The target is a DUF7352 domain-containing protein from Alcanivoracaceae.

Target sequence: MKTIHKHRLQTGSEVQKLKLSAEGVVREVTYSQQERLLYVWVEVPAGSLLESNQVERSFRVFMTGDGIPDHAVFAGTAIDMMRPEAYHIFELTE

Starting nanobody, numbered sequentially along the chain: QVQLVESGGGLVQAGGSLRLSCAASGSTSSFAYIGWYRQAPGKQRELVAAIEANGVPVYADSVKGRFTISRGNAKNTVYLQMNSLSVEDTAVYYCAAQDPGGGSFISGDNDVDYWGQGTQVTVSS

A model of the two together, with the target as the first chain:
Amino acid sequence: MKTIHKHRLQTGSEVQKLKLSAEGVVREVTYSQQERLLYVWVEVPAGSLLESNQVERSFRVFMTGDGIPDHAVFAGTAIDMMRPEAYHIFELTE
Amino acid sequence: QVQLVESGGGLVQAGGSLRLSCAASGSTSSFAYIGWYRQAPGKQRELVAAIEANGVPVYADSVKGRFTISRGNAKNTVYLQMNSLSVEDTAVYYCAAQDPGGGSFISGDNDVDYWGQGTQVTVSS
């Protein structure tokens, strides 16, 4: 059985680390206008809340036109409709 | 606005039992998950038990077989039955929940949207 967990990322360009299931798959990213941050929606096995079932996975947010490391894996794009900013989230596999 | 109110903490002798309750107000929908974290002096806050909206319970290895999480008949109440308590279970217990949507509340921790104020559980030898 699977479920969806919600995680937060800031819009800044620094590397951000999330504790996720190693089997977790990012399905969607959205921008929260009210919180001015990003949500990452991750498909995970049910019961994945235990820290022992999670690994640290790294993400970065890029703006349109930014240089992106070749090994980074696309996770999704979220748009701030109020300030037409596009945030492109990539997972760093190393 | 969502508020989580814990009750049932206190002082108990080793081998005894306590039942914690968490009542959620201000929410009209199920949480993605709701449960308890605990923090002992000098230690990091850790997940104790939670129940996901799908009904799947999760338990830390240290409490498995001794603690049971359940929902009350009202969707907004969750219980933690704690049996066979030992001194190692002494901690502040926090009710915690994740909003299923893009919530408007910011908590301190990455994945938890709502925290209770905490209730002290003290196990005497």

All structures and outcomes here are computed predictions, and none has been measured.

## Candidate 1: E52T

Problem: Does replacing the CDR2 glutamate E52 with threonine improve the starting nanobody, our first template?

Solution: E52T underperforms in silico, so the template stays. The change removes a charge and shortens the side chain, but neither version docks reliably enough for contacts to explain the result.

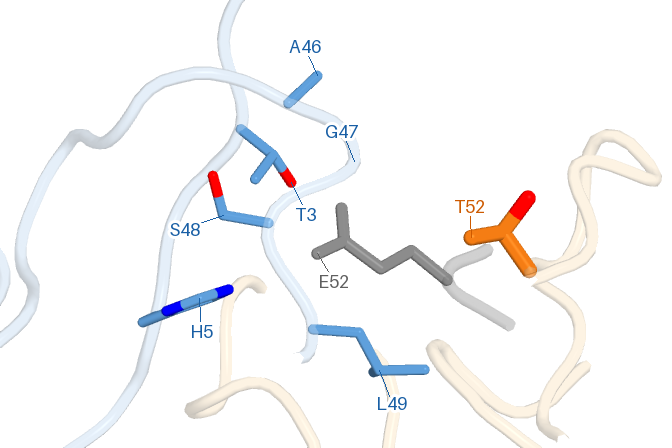
E52T is shown near target H5 and L49, with the old side chain gray, the new one orange and target residues blue. Dashes in these pictures mark polar contacts in a single prediction; some don't hold up in repeat predictions, and the text doesn't count them.

## Candidate 2: D113Y

Problem: What happens when an aromatic ring replaces the CDR3 aspartate D113?

Solution: D113Y is predicted to destabilize the complex. Losing the negative charge may matter, though the binding geometry is uncertain before and after.

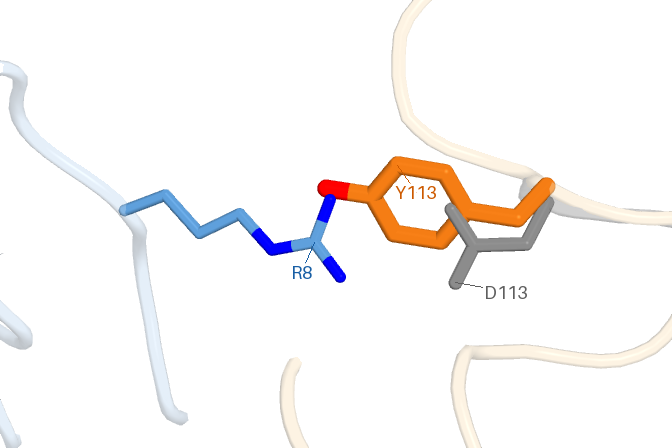
D113Y is shown with target R8, the old binder laid onto the new pose.

## Candidate 3: N110V

Problem: Does hydrophobic valine suit CDR3 position 110 better than polar asparagine?

Solution: N110V underperforms the template in silico. With neither nanobody placed dependably, the cause remains open.

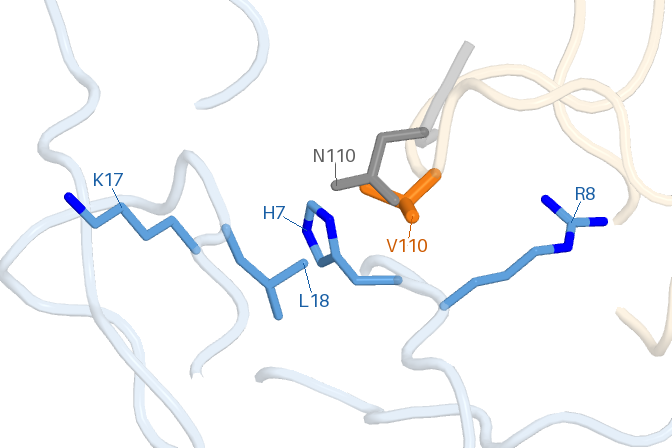
N110V is shown with target H7, R8, K17 and L18.

## Candidate 4: I106K

Problem: How does a positive charge fare in place of CDR3 isoleucine I106?

Solution: I106K leaves predicted stability about the same and is not kept. There is still no trustworthy binding mode to interpret.

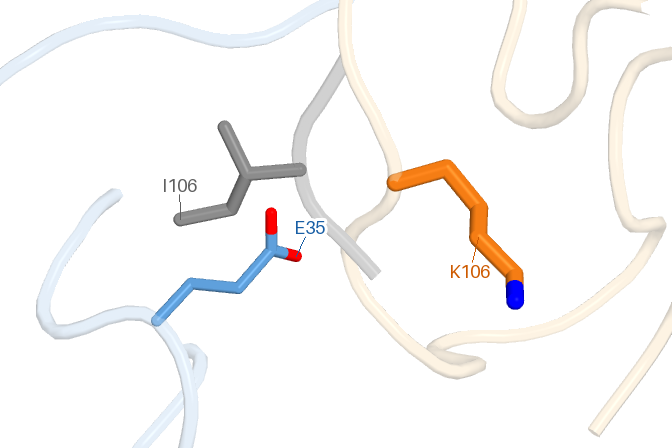
I106K is shown with target E35.

## Candidate 5: F105A

Problem: What follows from trimming CDR3 phenylalanine F105 to alanine?

Solution: F105A far outperforms the template in silico and replaces it. The nanobody now adopts a credible pose, with A105 grazing target R8 and E35. Alanine contributes little contact itself, so the gain probably comes from removing a bulky ring that fits poorly beside these charged residues.

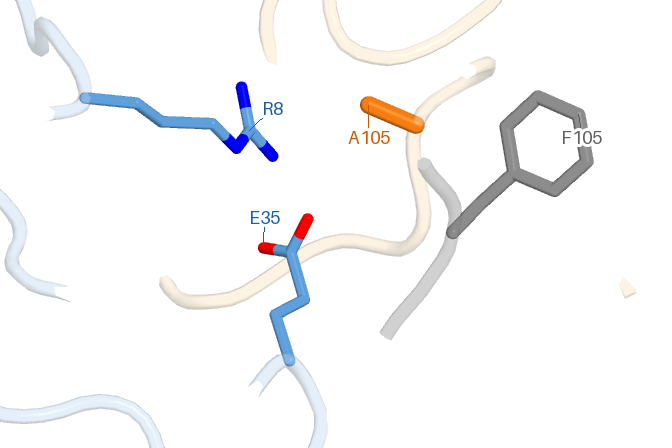
F105A is shown with target R8 and E35.

## Candidate 6: G101F

Problem: How does the complex respond when flexible G101 in CDR3 becomes phenylalanine?

Solution: G101F is predicted to stabilize the complex and is carried forward. Glycine's backbone hydrogen bond to target K6 gives way to light contact with target K6, Y39 and W41. The ring may suit these aromatic neighbours, or losing glycine may stiffen the loop.

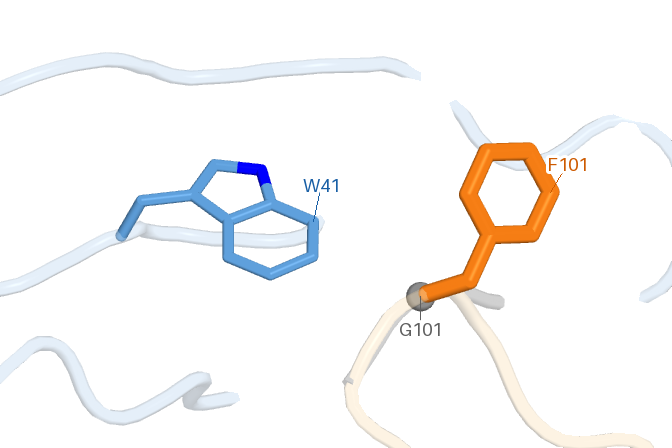
G101F is shown with target W41.

## Candidate 7: Y33M

Problem: What does exchanging CDR1 tyrosine Y33 for methionine do?

Solution: Y33M underperforms by a wide margin in silico. Tyrosine rests against target H5 and L49, whereas methionine only brushes L49. Binder E52 picks up packing against that leucine, but apparently cannot make up for the broad ring.

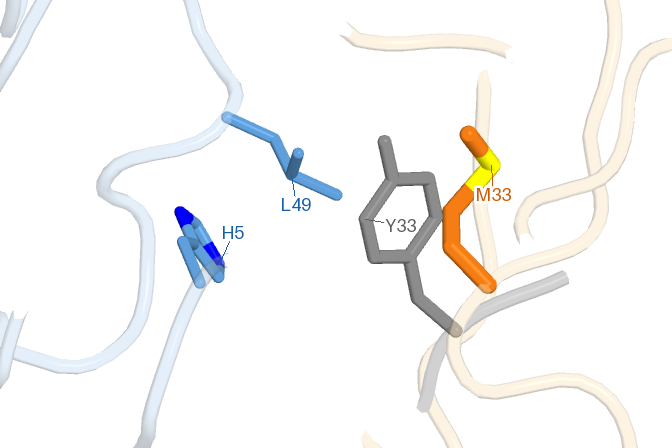
Y33M is shown with target H5 and L49.

## Candidate 8: G103D

Problem: Does CDR3 gain or lose when G103 becomes aspartate?

Solution: G103D is predicted to destabilize the complex greatly. Glycine's backbone hydrogen-bonds to target Y39; aspartate instead lies against target S32 and Q34, bonding to S32 and the backbone of Q33 and Q34. Binder S104 takes over the Y39 bond, while binder D99 and F101 gain polar contacts with target K6. These additions may reflect a costly loop rearrangement.

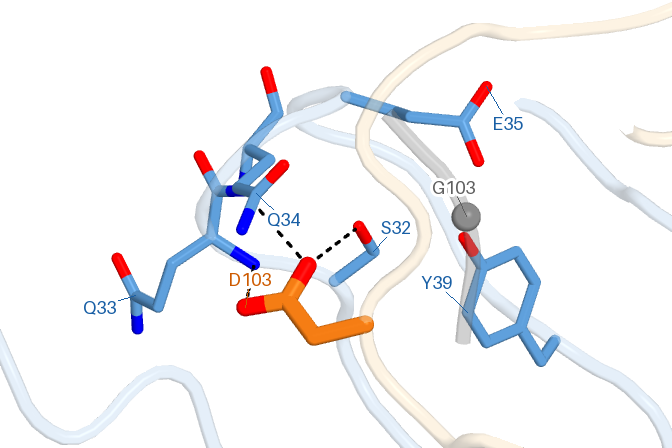
G103D is shown with target S32, Q33, Q34 and Y39, the old binder laid onto the new pose.

## Candidate 9: Q98N

Problem: What if CDR3 glutamine Q98 keeps its amide but becomes one carbon shorter?

Solution: In silico, Q98N underperforms severely. Glutamine lies along target K6 and hydrogen-bonds to its backbone, a bond asparagine seems too short to make. Binder Y33 also loses its packing with target H5, although binder E52 gains some with target L49.

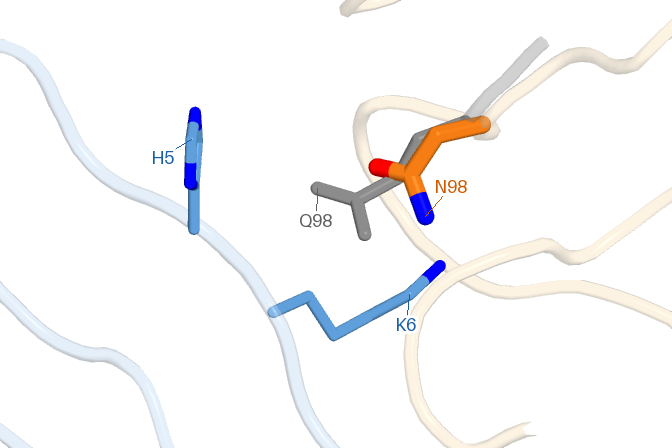
Q98N is shown with target H5 and K6.

## Candidate 10: Y33D

Problem: How does a small acid fare at binder position 33?

Solution: Y33D is predicted to destabilize the complex sharply, leaving no reliable pose. Together with the methionine result, this suggests that target H5 and L49 favor a flat aromatic partner.

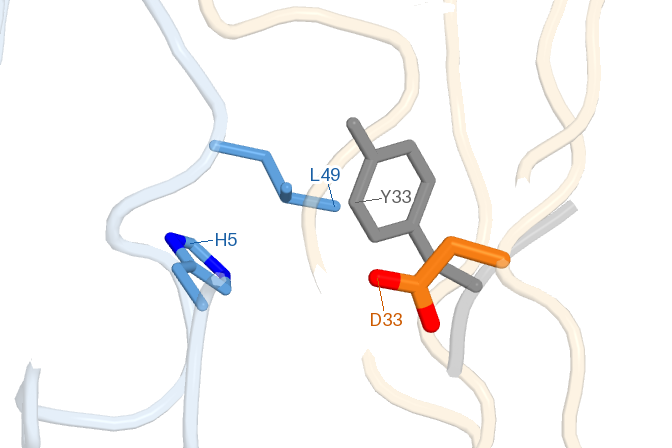
Y33D is shown with target H5 and L49.

## Candidate 11: F101Y

Problem: What is the effect of adding a hydroxyl to binder F101?

Solution: F101Y heavily underperforms the template in silico. Both rings skim target K6, Y39 and W41, so the contacts do not explain the difference.

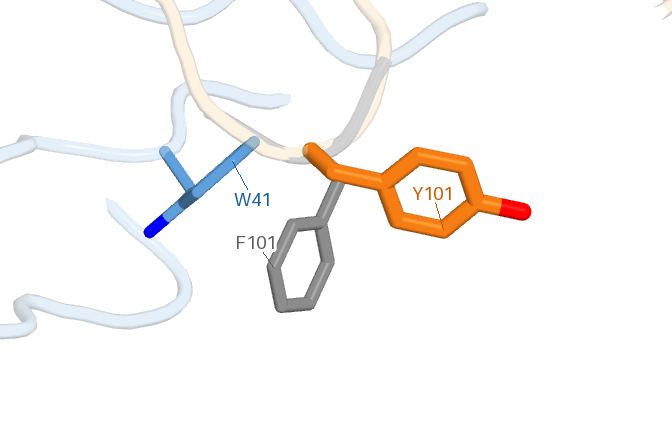
F101Y is shown with target W41.

## Candidate 12: D113E

Problem: What if binder D113 keeps its charge but grows one carbon longer?

Solution: A large destabilization is predicted for D113E. In the template, aspartate forms salt bridges with target K6 and R8, close to the like charge of target E35. With glutamate the docking becomes uncertain, suggesting that the charge needs precise placement.

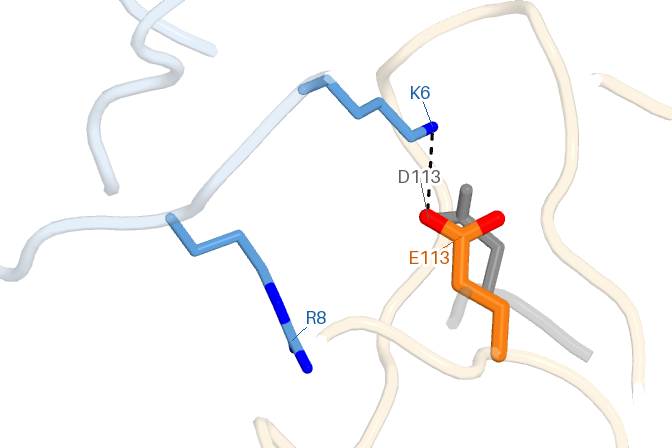
D113E is shown with target K6 and R8.

## Candidate 13: A105Y

Problem: How does tyrosine compare with alanine at binder position 105?

Solution: A105Y underperforms in silico, even though a glancing contact with target E35 becomes a hydrogen bond from the binder's backbone. That bond needs no ring, and, as with phenylalanine, bulk seems unwelcome here.

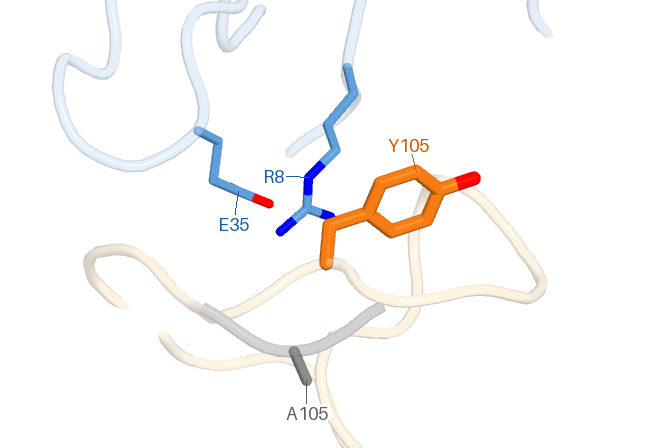
A105Y is shown with target R8 and E35.

## Candidate 14: Q98R

Problem: Does long, positive arginine suit binder position 98?

Solution: Q98R is predicted to destabilize the complex severely. Glutamine's hold on target K6 gives way to an unresolved binding mode. Arginine may be too long or repelled by the lysine; with asparagine also disfavored, glutamine's reach appears well matched.

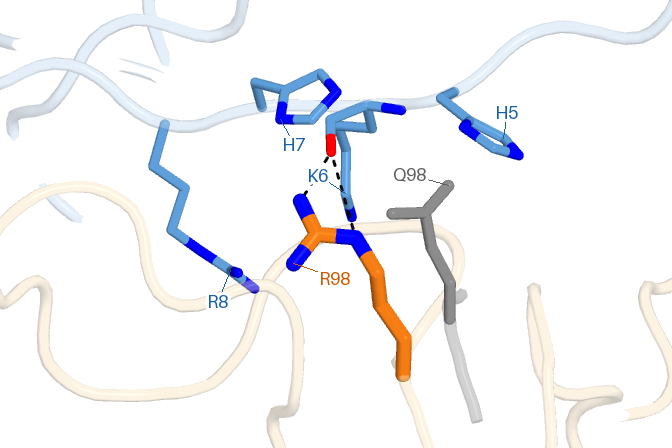
Q98R is shown with target H5, K6, H7 and R8.

## Candidate 15: G102R

Problem: What happens when arginine replaces CDR3 glycine G102?

Solution: G102R underperforms the template in silico. Glycine lightly contacts target K6 and Y39, while arginine's backbone hydrogen-bonds to K6. Binder G103 and N110 also gain bonds to target E35 and L49, respectively. These gains do not explain the decline, which may reflect lost flexibility or positive charge near the lysine.

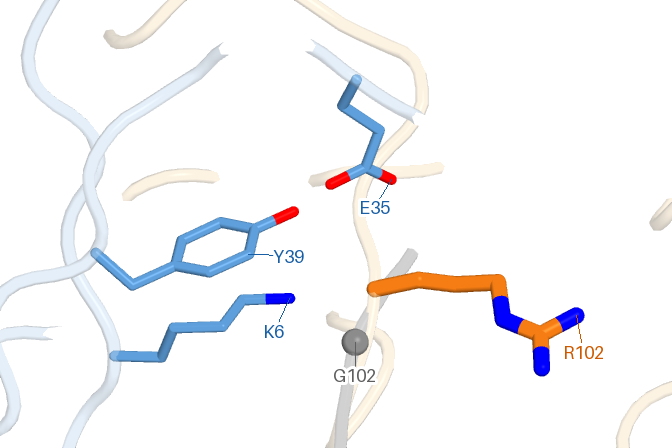
G102R is shown with target K6, E35 and Y39.

## Candidate 16: D111S

Problem: How does neutral serine fare in place of CDR3 aspartate D111?

Solution: D111S outperforms in silico and becomes the template. Aspartate hydrogen-bonds to and presses against target H7, whereas serine only grazes target K6, H7 and R8. Binder N54 also loses its packing with target M1. The contacts do not account for the gain, though serine may avoid a cost of partly burying a charge.

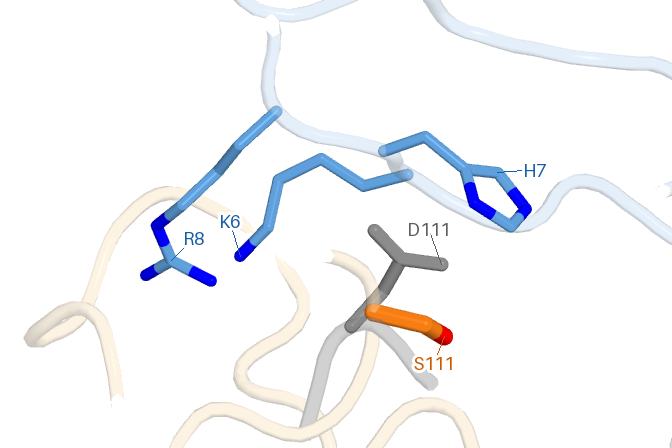
D111S is shown with target K6, H7 and R8.

## Candidate 17: G103W

Problem: What does a large tryptophan do at binder position 103?

Solution: G103W is predicted to destabilize the complex strongly. Glycine sits lightly against target R8, E35 and Y39, and tryptophan manages only faint contact with target S32, Q34, E35 and Y39. A backbone bond to target K6 shifts from binder G102 to F101. As with aspartate, a side chain here seems to disturb the loop.

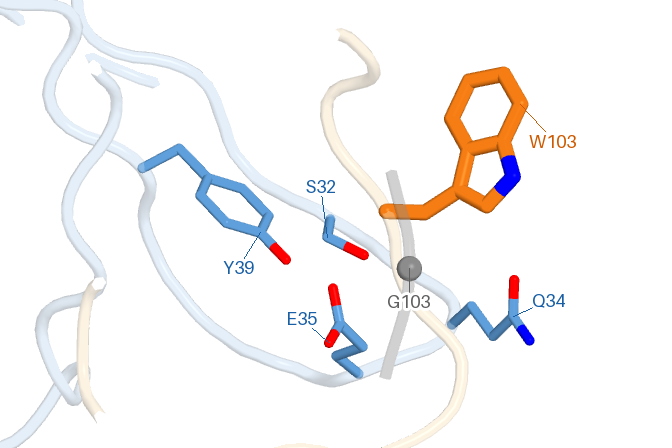
G103W is shown with target S32, Q34, E35 and Y39, the old binder laid onto the new pose.

## Candidate 18: N110D

Problem: What if the amide of binder N110 becomes an acid?

Solution: N110D roughly matches the template in silico and is not kept. Both residues pair backbone to backbone with target R8 and lean on target L18. Aspartate adds a hydrogen bond to target H7, without evident benefit.

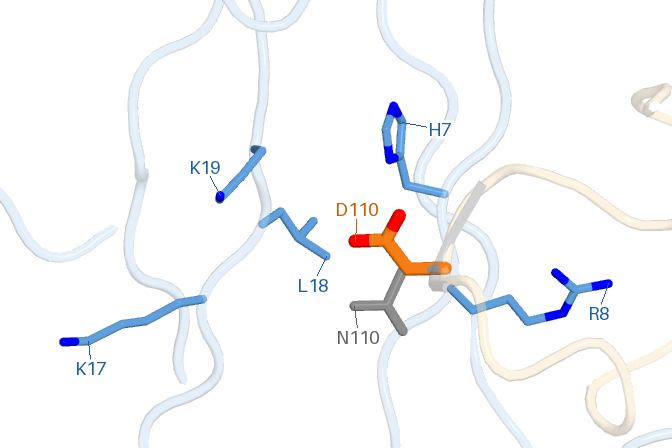
N110D is shown with target H7, R8 and L18.

## What the predictions favor

The best design carries G101F/F105A/D111S. It far outperforms the start in silico, and its interface is modelled with confidence.

Final sequence: QVQLVESGGGLVQAGGSLRLSCAASGSTSSFAYIGWYRQAPGKQRELVAAIEANGVPVYADSVKGRFTISRGNAKNTVYLQMNSLSVEDTAVYYCAAQDPFGGSAISGDNSVDYWGQGTQVTVSS

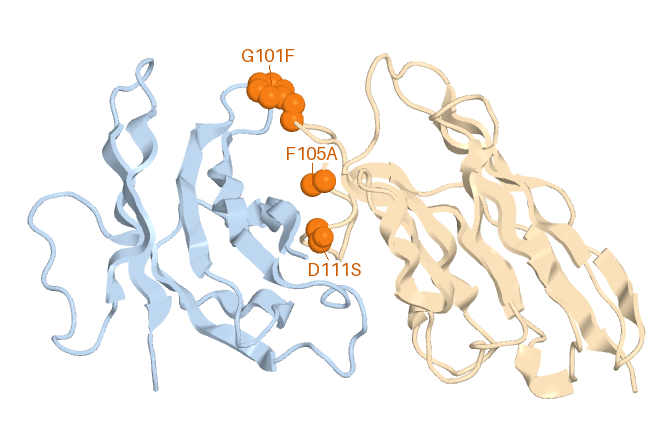
The final complex is shown with the target pale blue, the binder pale orange and the side chains of G101F/F105A/D111S as orange spheres.

The predictions favor a binder whose CDR3 grips the target strand from H5 to R8. Binder Q98 reaches the backbone of target K6, and binder D113 forms salt bridges with target K6 and R8; even close chemical relatives fare much worse at either position. The binder's backbone adds hydrogen bonds from D99 and G102 to target K6, from S104 and N110 to target R8, and from A105 to target E35.

Alongside, the predictions favor aromatic Y33 on the binder against target H5 and L49. Binder E52 hydrogen-bonds to target H5, while the binder's hydrophobic framework L47 and CDR2 V56 and V58 cover target M1 and the loop around L49 and L50.

Within CDR3, the preferred residues are phenylalanine at 101, glycine at 102 and 103, alanine at 105, asparagine or aspartate at 110, and serine at 111. The predictions argue against a hydroxyl on the ring at 101, bulk at 102, 103 or 105, and assuming that extra contacts mean a better design.